# Shaping a helical minibinder against a CYTH domain protein

The starting design is a 73-residue helical minibinder lying across the strands, loops and one helix of its target, a CYTH domain-containing protein from Prochlorococcus.

Target sequence: MGLEIERRFIVQGNAWKELSTEVKAFHQGYFSTSFEEWIVRLRIINEKHSEITLKARATEMINHEFEYPIPIKDALYMWDLISNKIKKKRHILNFEQGKWVVDCFEGKNFPLVLAEVELNSEKEKITKPSWCSHEITGVKSFSNAALAKSPITEWSITERQRFNLQ

Starting binder: DDDLLDLLDDELVEKALDELEKMRLAMKKAGGGDGEADARIDKIFDRILKAFKQFVRRVRRRRRRRRRRRRRR

Folding the sequences together gives this model.
Amino acid sequence: MGLEIERRFIVQGNAWKELSTEVKAFHQGYFSTSFEEWIVRLRIINEKHSEITLKARATEMINHEFEYPIPIKDALYMWDLISNKIKKKRHILNFEQGKWVVDCFEGKNFPLVLAEVELNSEKEKITKPSWCSHEITGVKSFSNAALAKSPITEWSITERQRFNLQ
Amino acid sequence: DDDLLDLLDDELVEKALDELEKMRLAMKKAGGGDGEADARIDKIFDRILKAFKQFVRRVRRRRRRRRRRRRRR
């Protein structure tokens, strides 16, 4: 809840599924502000829990992250006023090499699947799993905020080909 | 890493506070200016702002403790 250190990858294949122990349904809304350093996000989890996140990039791998839980009734009220939205299922993995999640995007970002690993330091080394392909750490077009505004189904063929996307 | 505490400087904090205020106002405008809706939005943002300021105070306190330990060496 202060610094988030992570690496992100495009996922290929299904080998990660046997590692999945919990699945959460995420609905995320992004408050529209042009070119500000802080991203502000509303997240609704399993239609029951909700939080506001303030996030600012410190380095390619490190973000300042402030999370604050809000009542679901307040979140639903705010939700109707937000235009930039994404929907995804987050899989929590049982995997010895760190805190890994796999996000399966839905709607206009289907069939995008991304992995994230939370690290204890920038210098922490990982072994890339067989189900991870392109590393996209720091690639702004793959941020959830960017995907809410410009979903992969609206990308040009050239943009998708850079990352071997369908 | 305690050296990363310096990355959350006063300017970045001020920008976050400005952003929260812009969002409060934008949400009130999108909600149509209804007094009951405005009051609800204000209550939500007041709680967020309070929590964020507490977070900032914790970061600043940790920075001061680190500087004192380094100076004693």

The binder's short first helix touches target Leu3, Ala58 and Ile62. Its second helix runs from target Glu37 and Trp38 past Phe31 to Leu81. Its third covers target Phe66 and Tyr68 and the helical face bearing Asp74, Tyr77 and Met78.

All structures and effects on binding described here come from computation, not experiment. Mutations always refer to the binder, and each mutant is built on and compared with the reference, the best design so far.

## 1. L4Q/E19K/L20F/I48G

Leu4 contacts target Leu3 and Ile62, Glu19 grazes target Trp38 and Val40, Leu20 meets target Leu54, and Ile48 rests on target Ile52 and Tyr68. With these mutations, the binder is predicted to bind less readily. Lys19 gains a salt bridge to target Glu36 and Phe20 reaches more aromatic surface, but Gln4 and Gly48 give up hydrophobic packing, which may outweigh the gains.

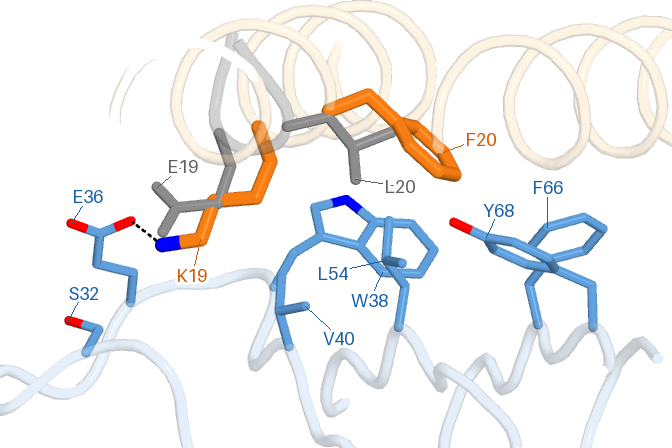
E19K and L20F near target Glu36, Trp38, Leu54 and Phe66, with old side chains gray, new ones orange and target residues blue. The close-ups each come from a single predicted structure, whose polar contacts are dashed; a bond that most other predictions lack is treated as absent in the text.

## 2. L12K/M27Q/R40D/I44S

Leu12 sits against target Glu37 and Trp38, and Met27 against target Phe31, Met78 and Leu81. Arg40 pairs with target Asp74, while Ile44 touches target Asp74 and Met78. The change severely hurts predicted binding, leaving no reliable pose. Three hydrophobic residues become polar and an acid replaces the partner of Asp74; any of these could contribute.

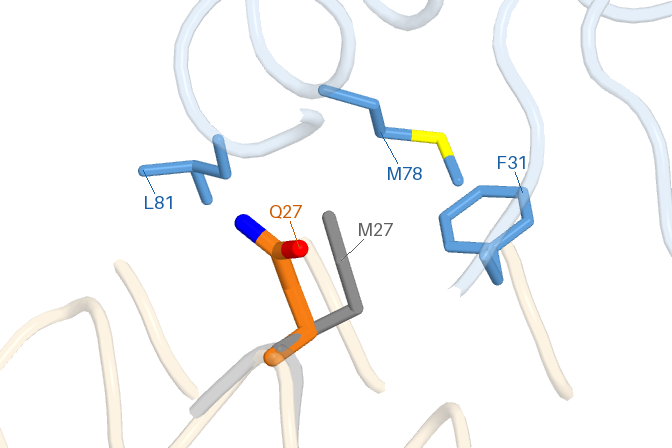
M27Q overlaid on the reference pose, beside target Phe31, Met78 and Leu81.

## 3. I48M/F52M

Ile48 lies on target Ile52 and Tyr68, and Phe52 among target Trp38, Leu54 and Phe66. In this mutant, predicted recognition is far poorer than in the reference, and the binder's placement is uncertain. Methionine is hydrophobic but flexible, so this patch may need the firmer shape of a branched chain or ring.

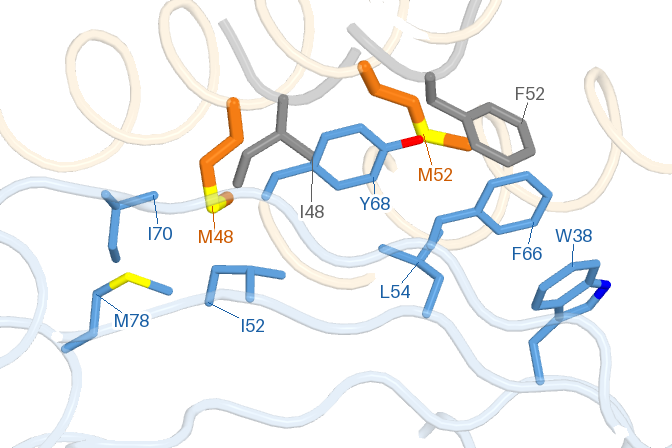
I48M and F52M amid target Trp38, Ile52, Leu54, Phe66 and Tyr68.

## 4. L20F

Leu20 leans on target Leu54. Carrying this mutation alone, the binder is expected to bind less readily. Phe20 still reaches only Leu54, and the binder gains a few contacts elsewhere. The contacts do not explain the decline, though the ring may be too bulky.

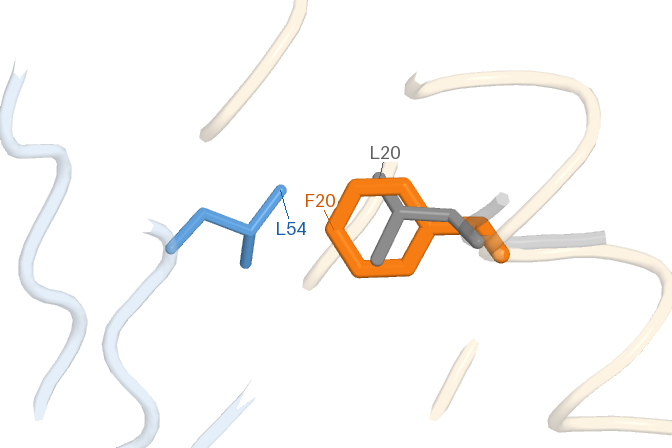
L20F beside target Leu54.

## 5. I44Y/R47F

Ile44 touches target Asp74 and Met78, and Arg47 lies along target Tyr68. These mutations greatly hurt modelled binding, and no dependable complex emerges. Two rings one helical turn apart may crowd this surface.

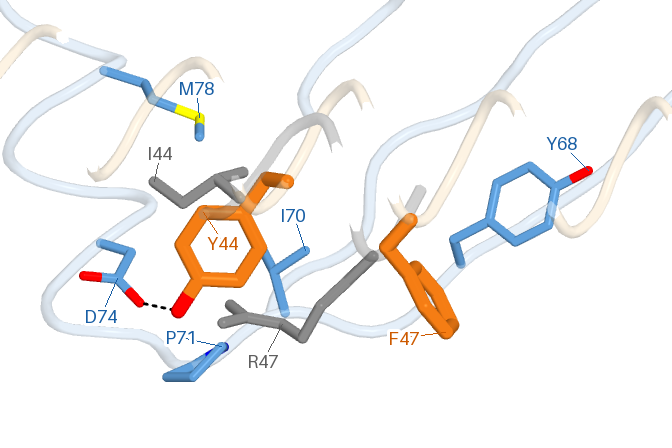
I44Y and R47F near target Tyr68, Asp74 and Met78.

## 6. L7A/A16V/M23L/I48H

Leu7 meets target Ala58, Ala16 target Trp38, Met23 target Phe31 and Val40, and Ile48 target Ile52 and Tyr68. Predicted recognition falls far below that of the reference, with no trustworthy pose. A polar histidine in a hydrophobic patch is one plausible cause among four.

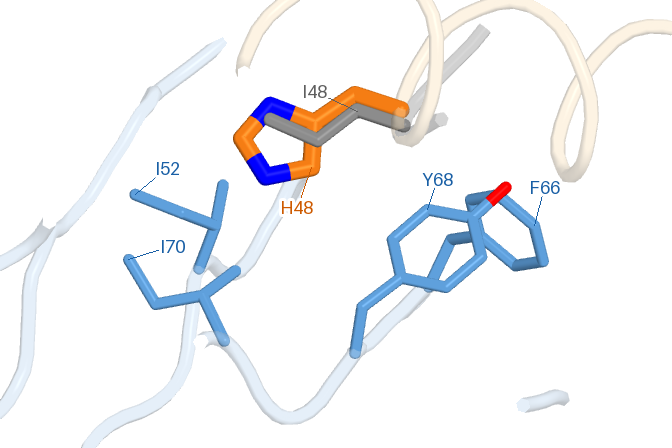
I48H near target Ile52, Phe66, Tyr68 and Ile70.

## 7. K22F/R40Y

Lys22 has no steady partner, while Arg40 forms a salt bridge with target Asp74 and lies against target Tyr77. The binder is now predicted to bind more readily, and this mutant becomes the reference.

Tyr40 hydrogen-bonds to Asp74 and packs against Tyr77, so it seems to suit both the acid and the ring. Phe22 brushes target Ser32 and Ser34, and binder Lys15, Asp18 and Glu19 gain contacts with that same loop. The two mutations' contributions cannot be separated.

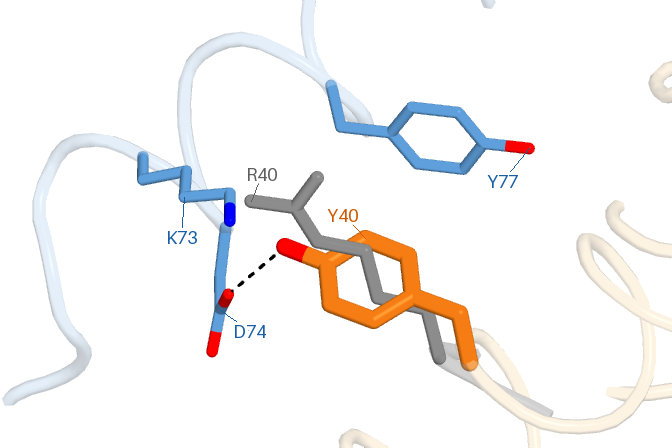
R40Y beside target Lys73, Asp74 and Tyr77.

## 8. V56A

Val56, in the third helix, makes no lasting contact with the target. Shortening it leaves predicted binding about the same, and the reference is kept. Ala56 also lacks a partner, suggesting that this position matters little to the interface.

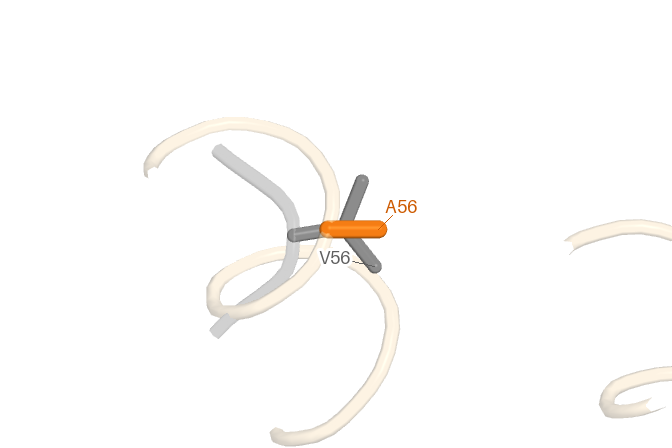
V56A, with no target residue close enough to draw.

## 9. L8F/L12A/L20F/F45L

Leu8 contacts target Trp38 and His64, and Leu12 target Glu37, Trp38 and Ala56. Leu20 meets target Leu54, and Phe45 target Met78. Computed recognition is much poorer than in the reference, and no convincing pose remains. L20F was already unfavorable alone, and resizing both leucines around Trp38 may compound the problem.

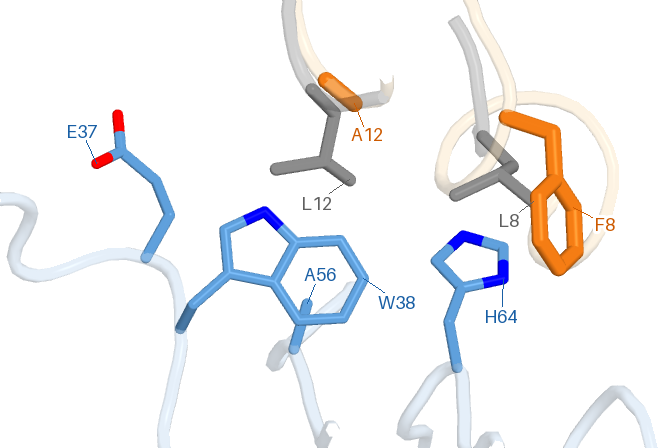
L8F and L12A overlaid on the reference pose, near target Glu37, Trp38, Ala56 and His64.

## 10. D1N/R47E

Asp1 has no steady contact, whereas Arg47 now forms a salt bridge with target Asp74. With both replaced, the binder is expected to bind less readily. Asn1 only grazes target Leu3, and Glu47 only grazes target Tyr68. Trading the salt bridge for a like charge near Asp74 is the likelier cause.

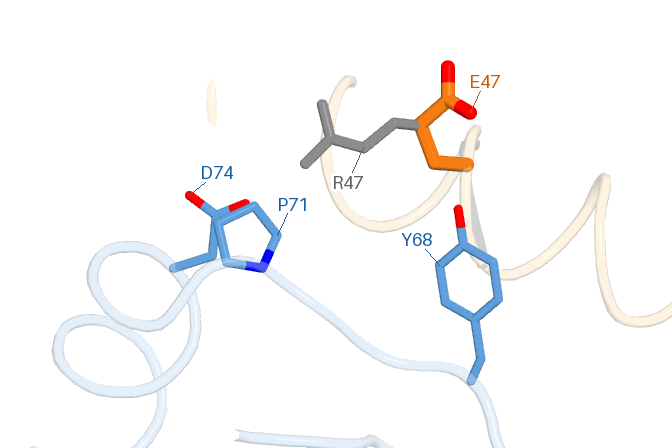
R47E near target Tyr68, Pro71 and Asp74.

## 11. I44H

Ile44 fits against target Asp74 and Met78. This single mutation sharply hurts predicted binding and leaves the pose unresolved. Together with the serine and tyrosine mutants, it suggests that the site prefers a compact aliphatic side chain.

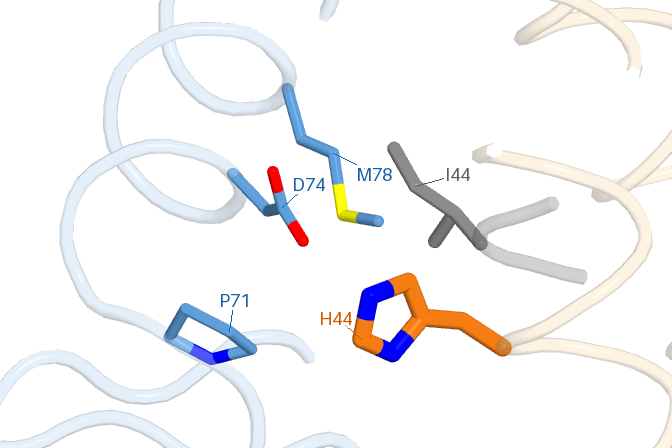
I44H beside target Pro71, Asp74 and Met78.

## 12. E19L

Glu19 lies along target Thr33, Ser34 and Phe35, hydrogen-bonding to the backbone of the last two. In the E19L mutant, predicted recognition is poorer than in the reference. Leu19 turns toward target Ser32, Trp38 and Val40, while binder Lys15 and Asp18 lose contact with Phe35. A bulky nonpolar group may disturb the fit against this loop.

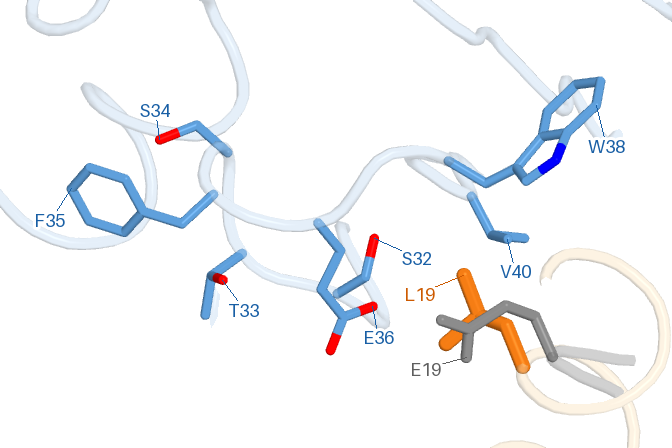
E19L beside target Ser32 to Glu36, Trp38 and Val40.

## 13. L7Q/K15N/F22N/I48V

Leu7 touches target Ala58, and Lys15 touches target Phe35 and pairs with target Glu37. Phe22 skims target Ser32 and Ser34, and Ile48 rests on target Tyr68. The resulting binder is predicted to bind less readily. Asn15 and Asn22 hydrogen-bond to Glu37 and Ser34 respectively, and Val48 keeps Tyr68, but this may not repay the lost salt bridge and the looser packing of Gln7.

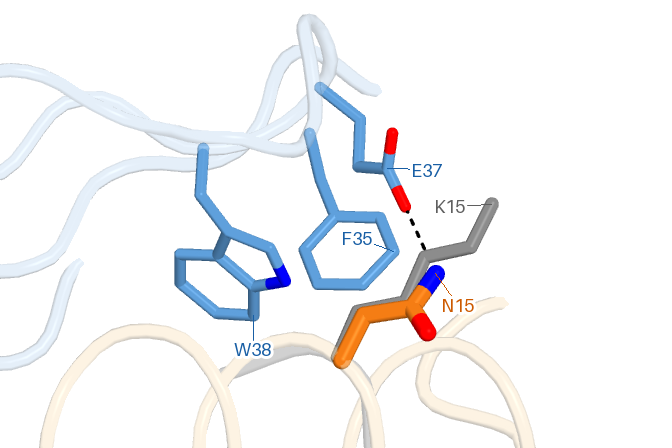
K15N near target Phe35, Glu37 and Trp38.

## 14. I41V/F45P/F52A/F55M

Ile41 contacts target Tyr77, and Phe45 target Met78. Phe52 lies among target Trp38, Leu54 and Phe66, and Phe55 against target Met1, Gly2 and Phe66. These mutations badly hurt modelled binding, and the binder finds no credible placement. Proline may distort the third helix, and alanine probably leaves a cavity at position 52.

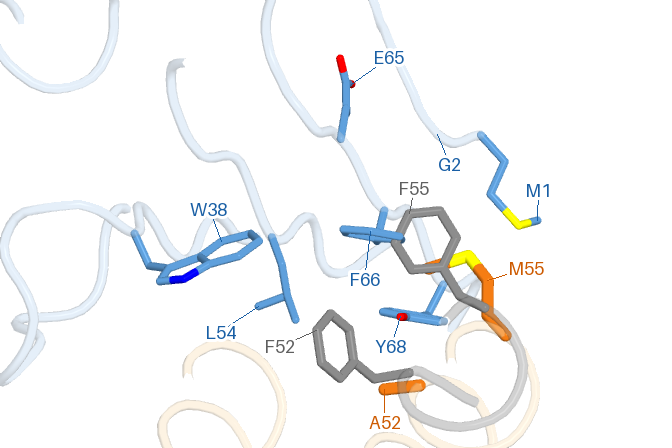
F52A and F55M near target Met1, Trp38, Leu54, Phe66 and Tyr68.

## 15. L7A/L12K

Leu7 meets target Ala58. Leu12 contacts target Glu37, Trp38 and Ala56, with a backbone hydrogen bond to Trp38. Predicted recognition is poorer than in the reference. Lys12 retains Trp38 and the hydrogen bond but loses its other partners, and Ala7 shifts to target His64. Reduced hydrophobic coverage is a reasonable explanation.

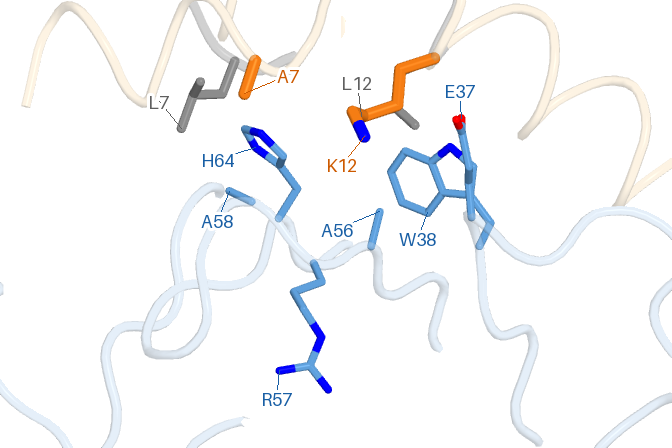
L7A and L12K near target Glu37, Trp38, Ala56, Ala58 and His64.

## 16. F55D

Phe55 rests against target Met1, Gly2 and Phe66. With aspartate here, the binder is expected to bind more readily, and the mutation is carried forward.

Asp55 still touches Met1 and Phe66 and adds a hydrogen bond to target Tyr68. Binder Phe52 also gains Tyr68, although Ile48 loses it. At this edge of the aromatic patch, a well-placed hydrogen-bond acceptor appears more useful than another ring.

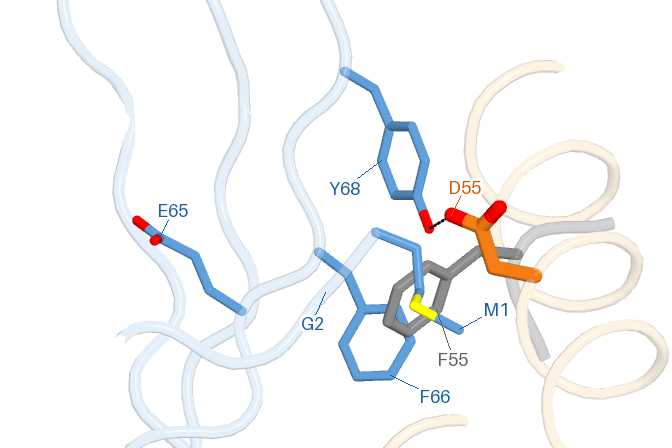
F55D beside target Met1, Gly2, Phe66 and Tyr68.

## 17. A16G/E19A

Ala16 touches target Trp38, and Glu19 hydrogen-bonds to the backbone of target Ser34 and Phe35. The pair leaves predicted binding essentially unchanged and is not adopted. Gly16 only skims Trp38 and target Leu54, while Ala19 retains Phe35 without hydrogen bonds. Unless Gly16 compensates, those bonds are dispensable, and the earlier cost of leucine may reflect its bulk.

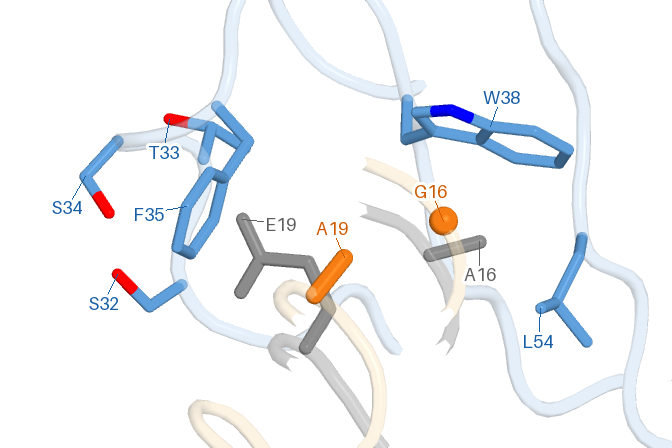
A16G and E19A near target Ser32 to Phe35, Trp38 and Leu54.

## 18. A16G/A26Q/M27L/A51G

Ala16 touches target Trp38, Ala26 has no steady partner, Met27 contacts target Tyr77, Met78 and Leu81, and Ala51 meets target Tyr68. Predicted recognition improves over the reference, which this mutant replaces.

Gln26 packs against target Phe31 and Ser32 and hydrogen-bonds to the Ser32 backbone. Leu27 exchanges Tyr77 for Phe31, while both glycines make only glancing contact. A closer fit around Phe31 is a plausible reason, though no mutation is isolated.

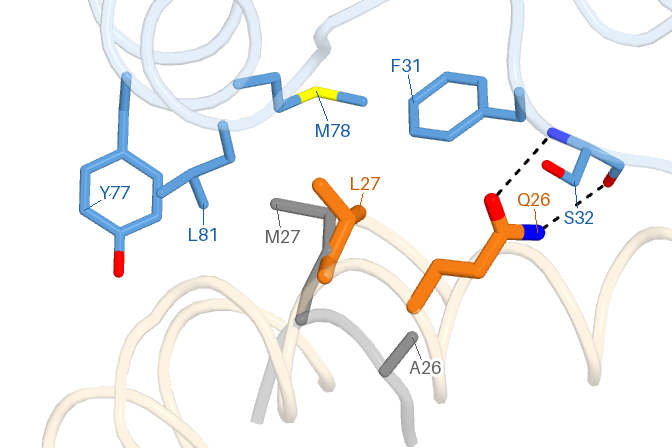
A26Q and M27L near target Phe31, Ser32, Tyr77, Met78 and Leu81.

## 19. D6V/G31A

Asp6 has no lasting contact, and Gly31 lies just within reach of target Leu81. The binder is predicted to bind about as before, so the reference stays. Val6 finds no partner, and the packing of Ala31 against Leu81 apparently adds little.

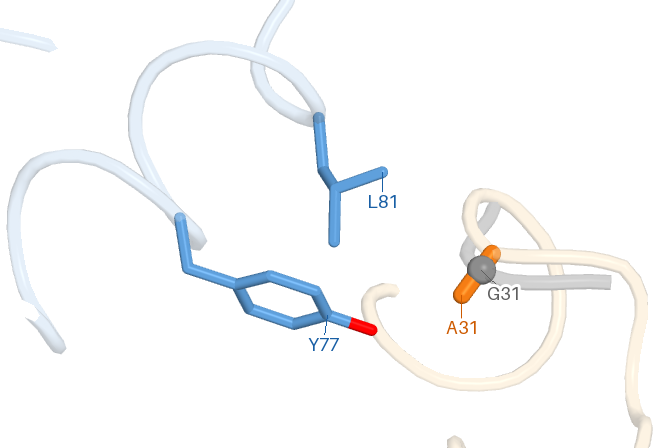
G31A near target Tyr77 and Leu81.

## What the predictions favor

The best design is mutant 18, which carries A16G/K22F/A26Q/M27L/R40Y/A51G/F55D. Its interface is modelled with confidence, and its predicted binding is far better than that of the starting design.

Final binder: DDDLLDLLDDELVEKGLDELEFMRLQLKKAGGGDGEADAYIDKIFDRILKGFKQDVRRVRRRRRRRRRRRRRR

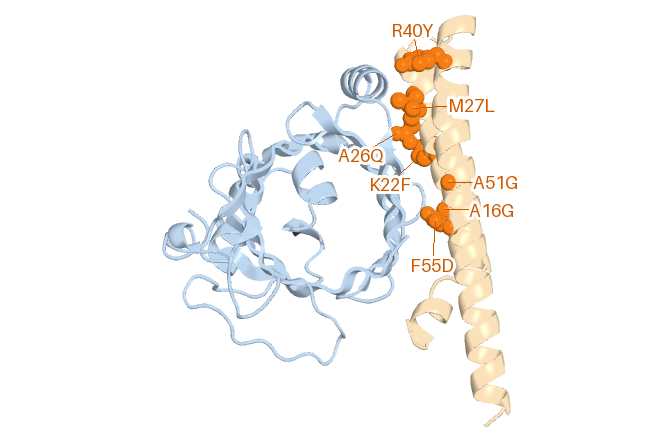
The final complex, with the target pale blue, the binder pale orange and side chains that differ from the start shown as orange spheres.

The predictions favor a closely fitted hydrophobic center. Binder Leu12, Leu20, Ile48 and Phe52 cover the target surface formed by Trp38, Ile52, Leu54, Phe66 and Tyr68. Binder Met23 and Leu27 flank target Phe31, and Ile44 supplies a compact aliphatic group beside target Asp74. Single mutations support keeping Leu20 and Ile44; evidence for the others comes from combinations and contacts.

Around this center, the models favor polar groups with specific partners: binder Lys15 for target Glu37, Tyr40 and Arg47 for target Asp74, Gln26 for the target Ser32 backbone, and Asp55 for target Tyr68. Only the last is supported by a single mutation. Binder position 19 accepts glutamate or, alongside Gly16, alanine.

The changes to avoid, on these predictions, are phenylalanine at binder position 20, histidine at 44 and leucine at 19, and probably also an acid near target Asp74, proline within the third helix, and smaller, more flexible or polar replacements in the hydrophobic center.